# Nanobody design against a TlpA family protein disulfide reductase

The target is a TlpA family protein disulfide reductase from Campylobacterota.

Target sequence: MRKLLTTLMLLSLTFFAQAKEMALPQMSMTDITGKTYKVTGTEQGLHIEGLEGKVVFLEFFGHNCPPCLASIPHLIDLQKKHKDNLAIVSIEVQGFDNAQTAAFAREKGMNYIVISEEKAPELVNYIQQRAQWQGSIPFLVALDTKGDVQFVQAGMLPESSLEELIGQLSKPTQPEKSAKSAQPEKAEKAATPSK

Starting nanobody, numbered sequentially along the chain: QVQLQESGGGLVQAGGSLRLSCAASGSISSSDNSGWYRQAPGKEREFVATITRRDLLLYADSVKGRFTISRDNAKNTVYLQMNSLKPEDTAVYYCAVRKMAFGVGGELKEYWGQGTQVTVSS

Structure prediction before any mutation:
Amino acid sequence: MRKLLTTLMLLSLTFFAQAKEMALPQMSMTDITGKTYKVTGTEQGLHIEGLEGKVVFLEFFGHNCPPCLASIPHLIDLQKKHKDNLAIVSIEVQGFDNAQTAAFAREKGMNYIVISEEKAPELVNYIQQRAQWQGSIPFLVALDTKGDVQFVQAGMLPESSLEELIGQLSKPTQPEKSAKSAQPEKAEKAATPSK
Amino acid sequence: QVQLQESGGGLVQAGGSLRLSCAASGSISSSDNSGWYRQAPGKEREFVATITRRDLLLYADSVKGRFTISRDNAKNTVYLQMNSLKPEDTAVYYCAVRKMAFGVGGELKEYWGQGTQVTVSS
Repeated sequence: MRKLLTTLMLLSLTFFAQAKEMALPQMSMTDITGKTYKVTGTEQGLHIEGLEGKVVFLEFFGHNCPPCLASIPHLIDLQKKHKDNLAIVSIEVQGFDNAQTAAFAREKGMNYIVISEEKAPELVNYIQQRAQWQGSIPFLVALDTKGDVQFVQAGMLPESSLEELIGQLSKPTQPEKSAKSAQPEKAEKAATPSK
Repeated sequence: QVQLQESGGGLVQAGGSLRLSCAASGSISSSDNSGWYRQAPGKEREFVATITRRDLLLYADSVKGRFTISRDNAKNTVYLQMNSLKPEDTAVYYCAVRKMAFGVGGELKEYWGQGTQVTVSS
């Protein structure tokens, strides 16, 4: 009796510890190649297993969305340019299944992580709630190298703005004065983007 | 809750300058993204400029080199200095602040001002 009660209390404590860890917003997404990523909500963003230390562009798009289609060539170029420090993750949210999404990605030559919503339904719902996203596409959530959300945008951004964002989010956070120093000197242009 | 009020709009000749201000009723710490958007008659609202939590500055291509965004967190104010204005810059300009509290224990909140008219005459 006492031995069984002590064993049950120890099991209960272990179970509560595991339940507390599982109560963190833990999600998954599986890309069109079959690779699965564990995604954990954090206070300021997301931890995406396998993408640590990269800038992440989490993009939501649709196959029948003209501004989304116009963005694809720009995202291809950005991913190619920044293959070592950028991961683009694009989630199709207009009802393509995994096979249709894979066929679409091949047709467009998408060279980044592509996911059907059916393979990431919890993550899509989580972003809808936390970003106050009402489903308009394209929609971008930009994460820095620590996985912290630094920028959220509804609608299309110019490639040049995305390039600047990648460059600045790739660096450790440093204190800077407010924006009076928008243009670096020519001698230092190679170290910072021209702005 | 944050309330935003734009000021500094008006009528200006092409080539002129205006400085827009966006006064916030609450804290807009360096952890907030602050930006300017504009909407011309019959057009969709478009991005103009933003300053991120890290003081990263982003501009639309159409305004680069002419517009400068800045932020004074002590005064809870965001500025847009607009130089070399063109008739194409005519629009209602909106200030927006998006708090980046995201994930567990936080929520993303977006606040918008009422807008200020900028009219650039040729």

All structures and effects described here come from computational prediction rather than measurement, and real binding may differ.

## S29->L

With S29->L, the binder's predicted hold on the target loosens relative to the starting design, our first reference. Binder S29 lies in CDR1 and has no steady contact with the target, yet with leucine there the complex cannot be modelled reliably. The contacts do not explain this loss, and serine stays.

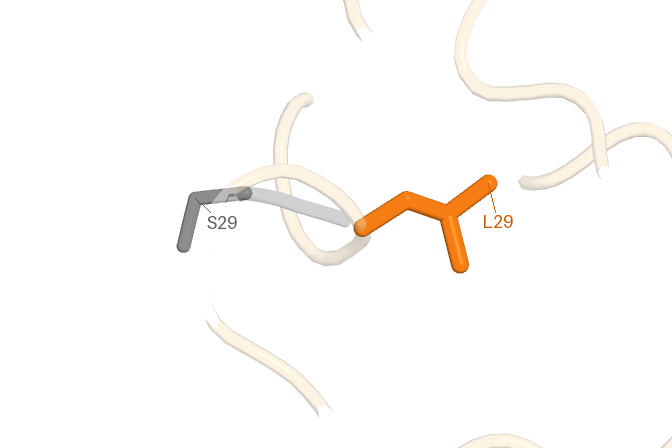
S29->L laid onto the earlier design's pose, with the old side chain gray, the new one orange, and no target residue (blue in other close-ups) near enough to draw. Throughout, dashed lines are the polar contacts of just the one model drawn; a bond that most other predictions lack is treated as absent in the text.

## R54->L

Benchmarked against the reference, the R54->L variant ranks lower for predicted binding. In CDR2, R54 forms a salt bridge with target D144, rests against T173 and hydrogen-bonds to the backbone of K171. The variant has no dependable docking. Leucine offers neither a charge nor a side-chain hydrogen-bond donor, which probably makes it a poor partner for these polar loop residues.

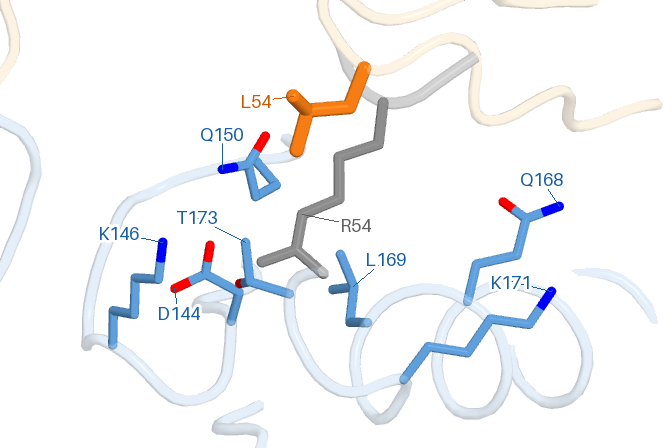
R54->L, with target residues including D144, K171 and T173.

## T50->Q

Carrying T50->Q, the binder is predicted to bind less well than the reference. T50, in CDR2, sits against F151 on a target strand, and with glutamine its placement becomes uncertain. A compact threonine may fit beside the aromatic ring in a way that a longer, flexible amide cannot. Threonine is retained.

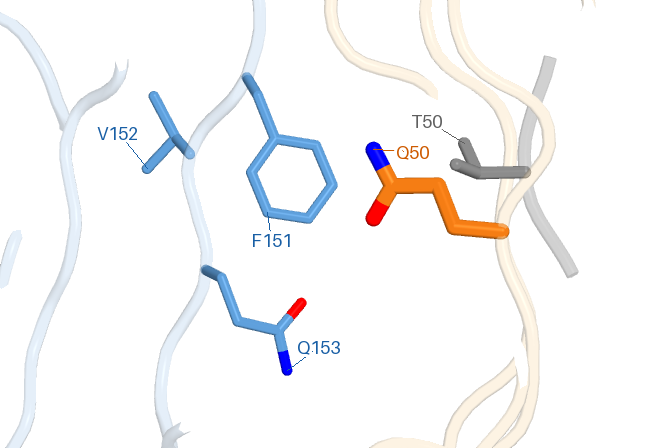
T50->Q, with target F151, V152 and Q153.

## L108->F

With L108->F, the modelled hold on the target is essentially unchanged. In CDR3, L108 contacts target R130, A131 and V152, while its backbone hydrogen-bonds to the R130 backbone and to Q132. Phenylalanine keeps the side-chain contacts but loses those bonds. Binder L58 also leaves target L165, and binder R98 loses its bond to the A131 backbone. The site seems to accept a larger hydrophobic group without rewarding it, so the change is not kept.

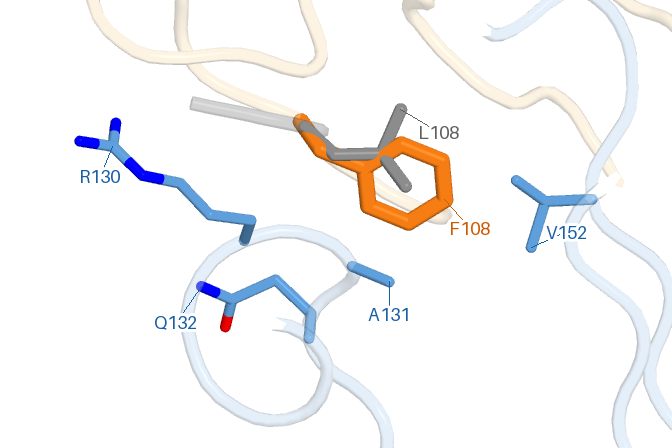
L108->F, with target R130, A131, Q132 and V152.

## L58->N

The L58->N variant ranks far below the reference for predicted binding. L58, in CDR2, lies against both the target strand at F151 and a helix at E164 and L165. With asparagine, no trustworthy arrangement of the complex emerges. The amide is roughly leucine's shape but shorter in nonpolar surface and costly to bury, so it probably cannot reproduce the fit against F151 and L165.

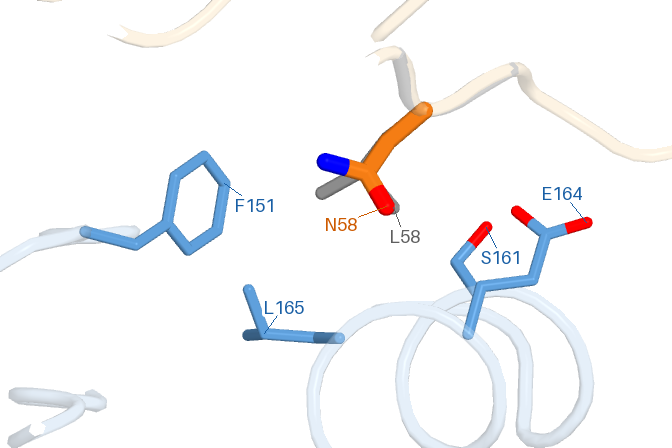
L58->N laid onto the earlier design's pose, with target F151, S161, E164 and L165.

## G103->V

Carrying G103->V, the binder is greatly impaired in predicted binding. G103 of CDR3 only grazes target T42, E43, Y126 and R130, and the valine variant fails to settle into a reliable pose. Glycine takes little room and permits backbone angles that valine disfavors. Either property could matter here, immediately beside binder F102, which nestles against target Y126, I127 and R130.

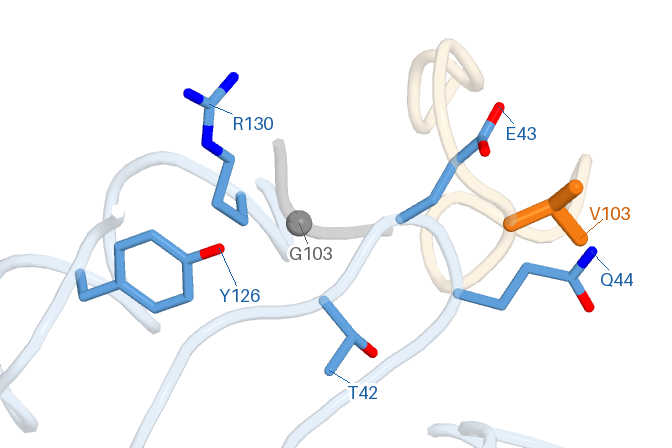
G103->V laid onto the earlier design's pose, with target T42, E43, Q44, Y126 and R130.

## L56->Y

With L56->Y, the predicted hold loosens sharply. L56, in CDR2, leans on L165 and Q168 of the target helix. The tyrosine variant cannot be placed with confidence, so its contacts are unknown. A long, rigid ring with a polar tip may be too much for a site that accommodates a medium-sized aliphatic group. The reference stands.

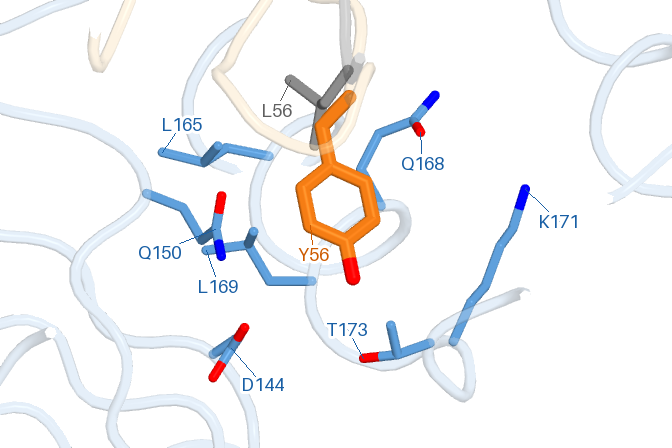
L56->Y, with target residues including L165, Q168 and L169.

## L57->H

Against the reference, the L57->H variant ranks about equally for computed binding. CDR2 residue L57 just brushes target E164 and Q168, and histidine brushes only E164. Nearby, binder L56 gains contact with target E164, binder L58 trades L165 for S161, and binder D61 loses its hydrogen bond to S160. Position 57 appears peripheral enough to tolerate a polar ring, but the change is not carried forward.

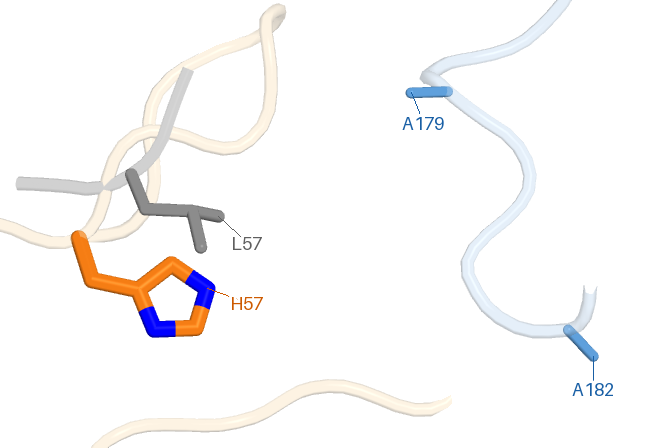
L57->H, with target A179 and A182.

## L58->I

Carrying L58->I, the binder is expected to bind much less well than the reference. Leucine's contacts with target F151, E164 and L165 give way to an uncertain docking. Isoleucine has the same size and similar hydrophobicity, but branches at the beta carbon, closer to the backbone. Together with the asparagine result, this suggests that the site needs both leucine's nonpolar character and its shape.

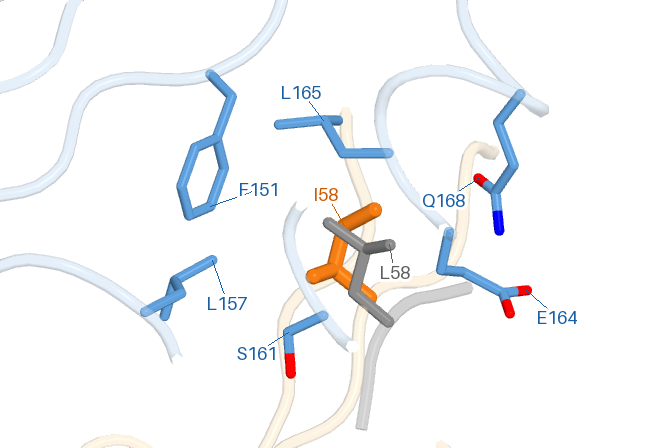
L58->I, with target residues including F151, S161, E164 and L165.

## R54->Y

With R54->Y, the predicted hold on the target weakens, and the model finds no convincing pose. Tyrosine can donate a hydrogen bond, but it cannot replace arginine's salt bridge with target D144. Both neutral replacements fare worse than arginine, which points to the value of a long, positively charged side chain here. R54 stays.

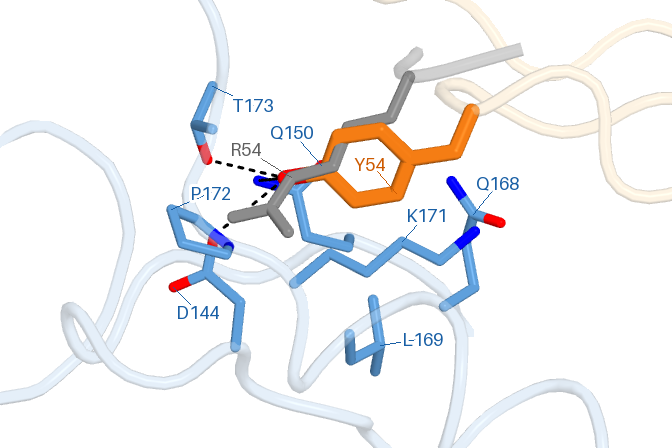
R54->Y, with target residues including D144, K171 and T173.

## L108->I

Benchmarked against the reference, the L108->I variant ranks far higher for predicted binding. Isoleucine preserves the backbone-to-backbone hydrogen bond with target R130 and the contacts with A131 and V152, while giving up the packing against R130 and the bond to Q132.

The gains appear in CDR2: binder T52 meets target F151, R53 hydrogen-bonds to target Q150, and L58 exchanges target L165 for S161. Binder R98 lets go of target A131 and V152. Beta branching restricts backbone motion and may help seat CDR3, though the local contacts alone do not account for so large an effect. This variant becomes the reference.

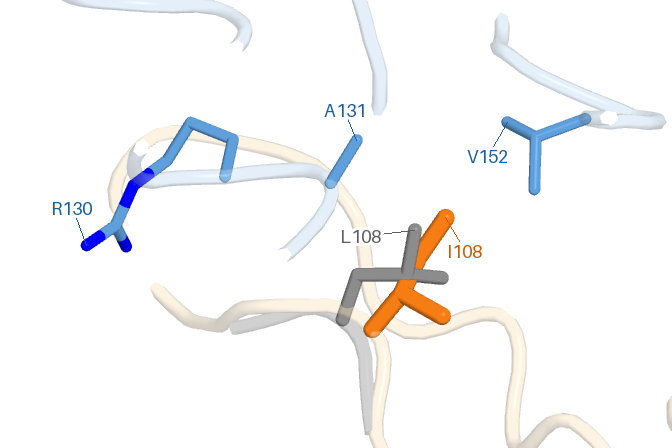
L108->I, with target R130, A131 and V152.

## E107->P

Carrying E107->P, the binder falls below the new reference in predicted binding. Here E107 of CDR3 lies against target R130 and Q132, forming a salt bridge with the first and a hydrogen bond with the second. Proline retains only the packing against R130. Losing the polar interactions is the likely cost, although proline's ring may also constrain the loop unfavorably. Glutamate is kept.

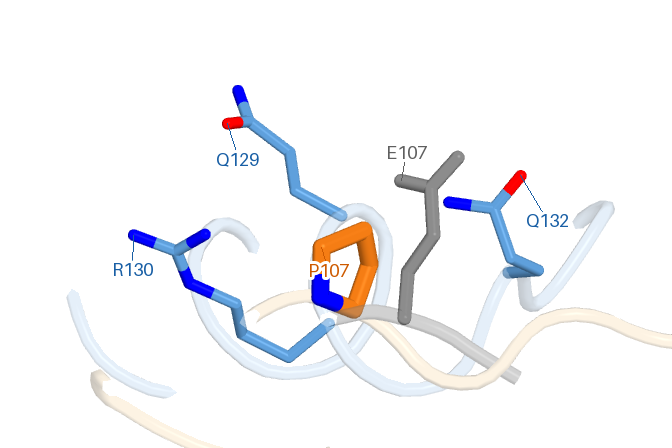
E107->P, with target Q129, R130 and Q132.

## T52->V

With T52->V, the modelled hold tightens. In the reference, T52 of CDR2 touches target F151 and hydrogen-bonds to Q168. Valine replaces the hydroxyl with a methyl group, losing that bond and keeping the F151 contact. Binder R53 moves from target Q150 to a hydrogen bond with the Q168 backbone, and binder R98 gains one with the V152 backbone.

A fully nonpolar group of the same shape plausibly suits the aromatic neighbor better, even at the price of a hydrogen bond. The reference now carries L108->I/T52->V.

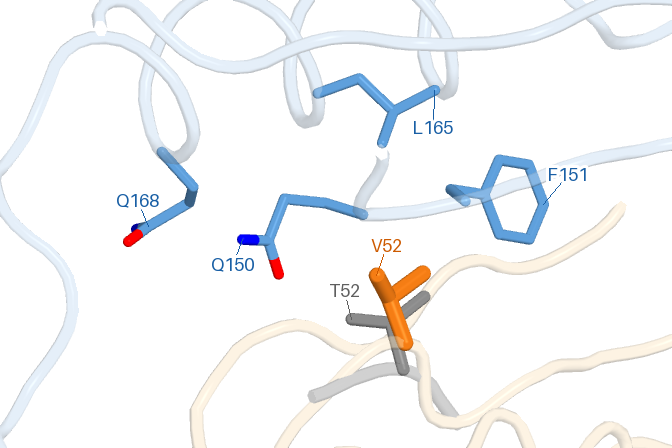
T52->V, with target Q150, F151, L165 and Q168.

## T50->G

The T50->G variant ranks lower than the reference for predicted binding. Glycine has no side chain to replace threonine's contact with target F151, and the binder shifts on the target. Binder R53 picks up target Q150 and R54 picks up T173, evidently without compensating. Since glutamine also fares worse, position 50 seems to need a small side chain that just fills the space. T50 remains.

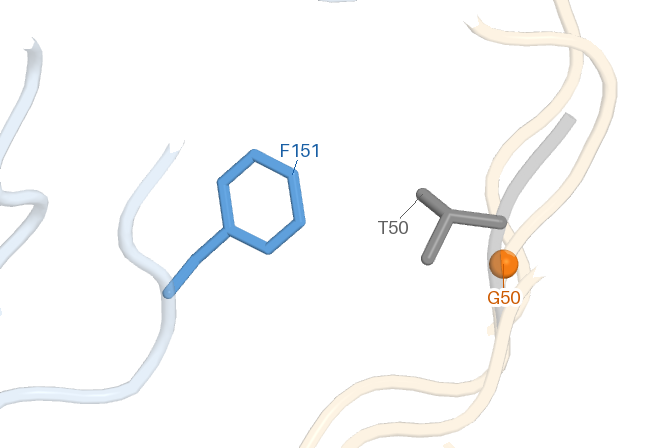
T50->G, with target F151.

## V104->F

Carrying V104->F, the binder is impaired in predicted binding. V104 of CDR3 rests on target loop residues L24, P25 and T42, and shares a backbone-to-backbone hydrogen bond with T42. Phenylalanine keeps all of this, reaches E43 and adds a hydrogen bond from its backbone to target Y126. Binder F102 also gains target Q44. The contacts do not explain the decline, a reminder that more contact need not mean a better design. Valine stays.

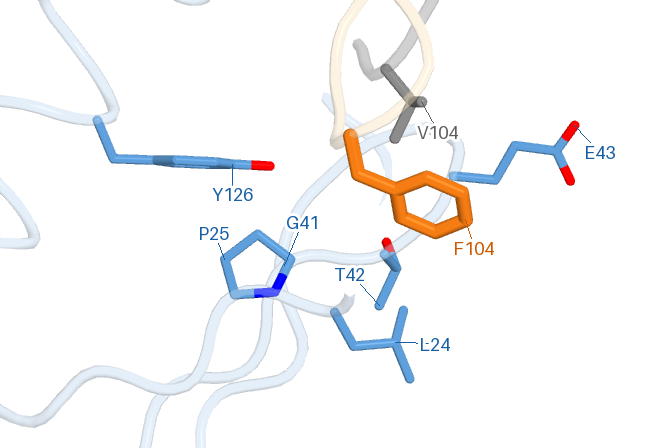
V104->F, with target L24, P25, G41, T42, E43 and Y126.

## L58->T

With L58->T, the predicted hold loosens greatly. In this reference L58 lies against target F151 and S161, whereas threonine only skims S161 and the pose shifts. Binder T50 loses target F151, R98 loses its bond to the V152 backbone and V104 loses L24, while R53 gains Q150. Threonine is shorter, more polar and beta-branched. As with the other replacements, leucine's particular fit seems to be what is missing, and it may help position the whole binder. L58 is retained.

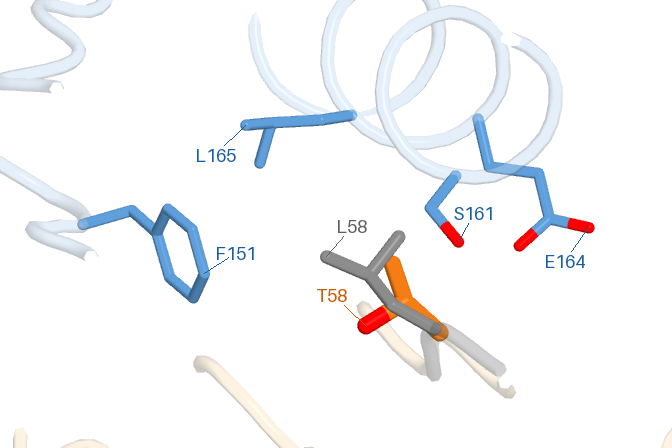
L58->T, with target F151, S161, E164 and L165.

## Y59->H

Benchmarked against the reference, the Y59->H variant ranks about the same for predicted binding. This CDR2 position hydrogen-bonds to target S161 through its backbone, and histidine does likewise. Elsewhere, binder V104 loses touch with target L24. An interaction made by the backbone can survive a side-chain swap, which probably explains the tolerance. The reference keeps tyrosine.

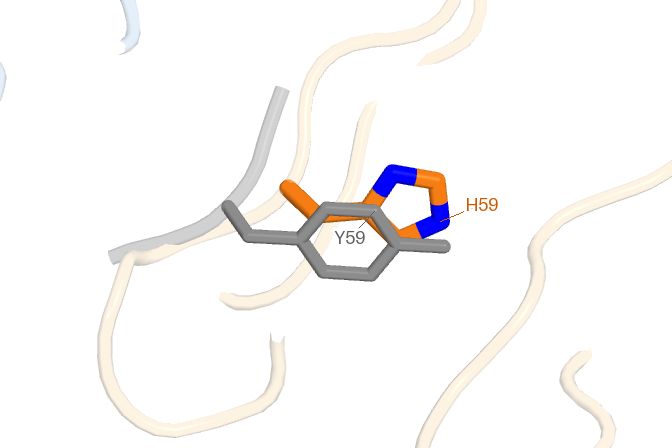
Y59->H, with no target residue near enough to draw.

## L56->I

Carrying L56->I, the binder is improved in predicted binding. Leucine contacts target E164, L165 and Q168, while isoleucine sits farther along the helix, against Q168 and L169. Binder R53 releases the Q168 backbone, hydrogen-bonds to target Q44 and the V149 backbone, and lies against Q150. Binder M100 loses target Q150, and V104 loses L24.

Unlike tyrosine, isoleucine keeps the size and aliphatic character of leucine. Its different branching may fit the helix better or help reposition R53, and this variant cannot separate those possibilities. The change is kept.

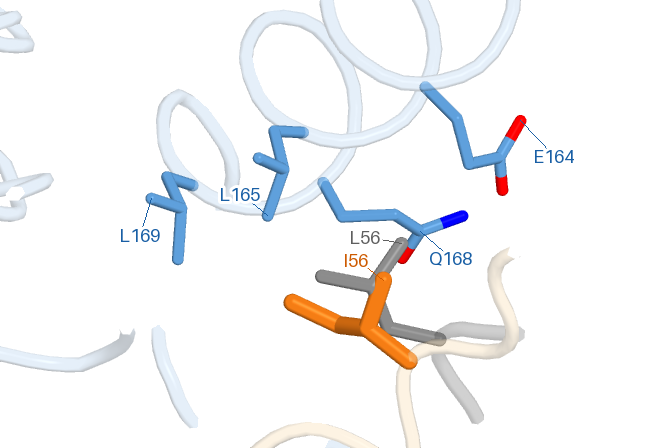
L56->I, with target E164, L165, Q168 and L169.

## The resulting design and the target's preferences

The best design carries T52->V/L56->I/L108->I. It is predicted to bind far better than the starting nanobody, and its interface is modelled with confidence.

Final sequence: QVQLQESGGGLVQAGGSLRLSCAASGSISSSDNSGWYRQAPGKEREFVATIVRRDILLYADSVKGRFTISRDNAKNTVYLQMNSLKPEDTAVYYCAVRKMAFGVGGEIKEYWGQGTQVTVSS

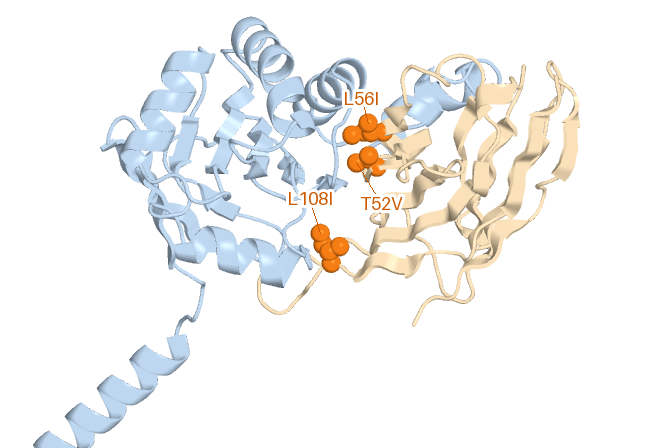
The whole final complex, with the target pale blue, the binder pale orange and side chains that differ from the start shown as orange spheres.

The predictions favor closely fitted, mostly aliphatic CDR2 side chains over target F151 and the helix bearing L165 and L169. That means a small threonine at binder position 50, valine at 52, isoleucine at 56 and, most strictly, leucine at 58. Beside this patch, they favor arginine at 54 to pair with target D144.

In CDR3, the predictions favor isoleucine at 108 against target A131 and V152, glutamate at 107 beside R130 and Q132, glycine at 103 and valine at 104. Binder F102 lies against target Y126, I127 and R130, M100 meets F151, R53 bonds to Q44 and V149, and framework residues Y37, F47 and D61 meet Q153, L157 and S160, respectively. None of these supporting binder residues is varied here, so their best side chains remain unknown. Binder positions 57 and 59 accept histidine with no predicted benefit.

The predictions argue against aromatic bulk at binder positions 56 and 104, neutral replacements for R54 or E107, lengthening or removing the side chain at 50, and leucine at 29. Above all, they favor attention to shape: the same leucine-to-isoleucine change improves predicted binding at 56 and 108 and severely weakens it at 58.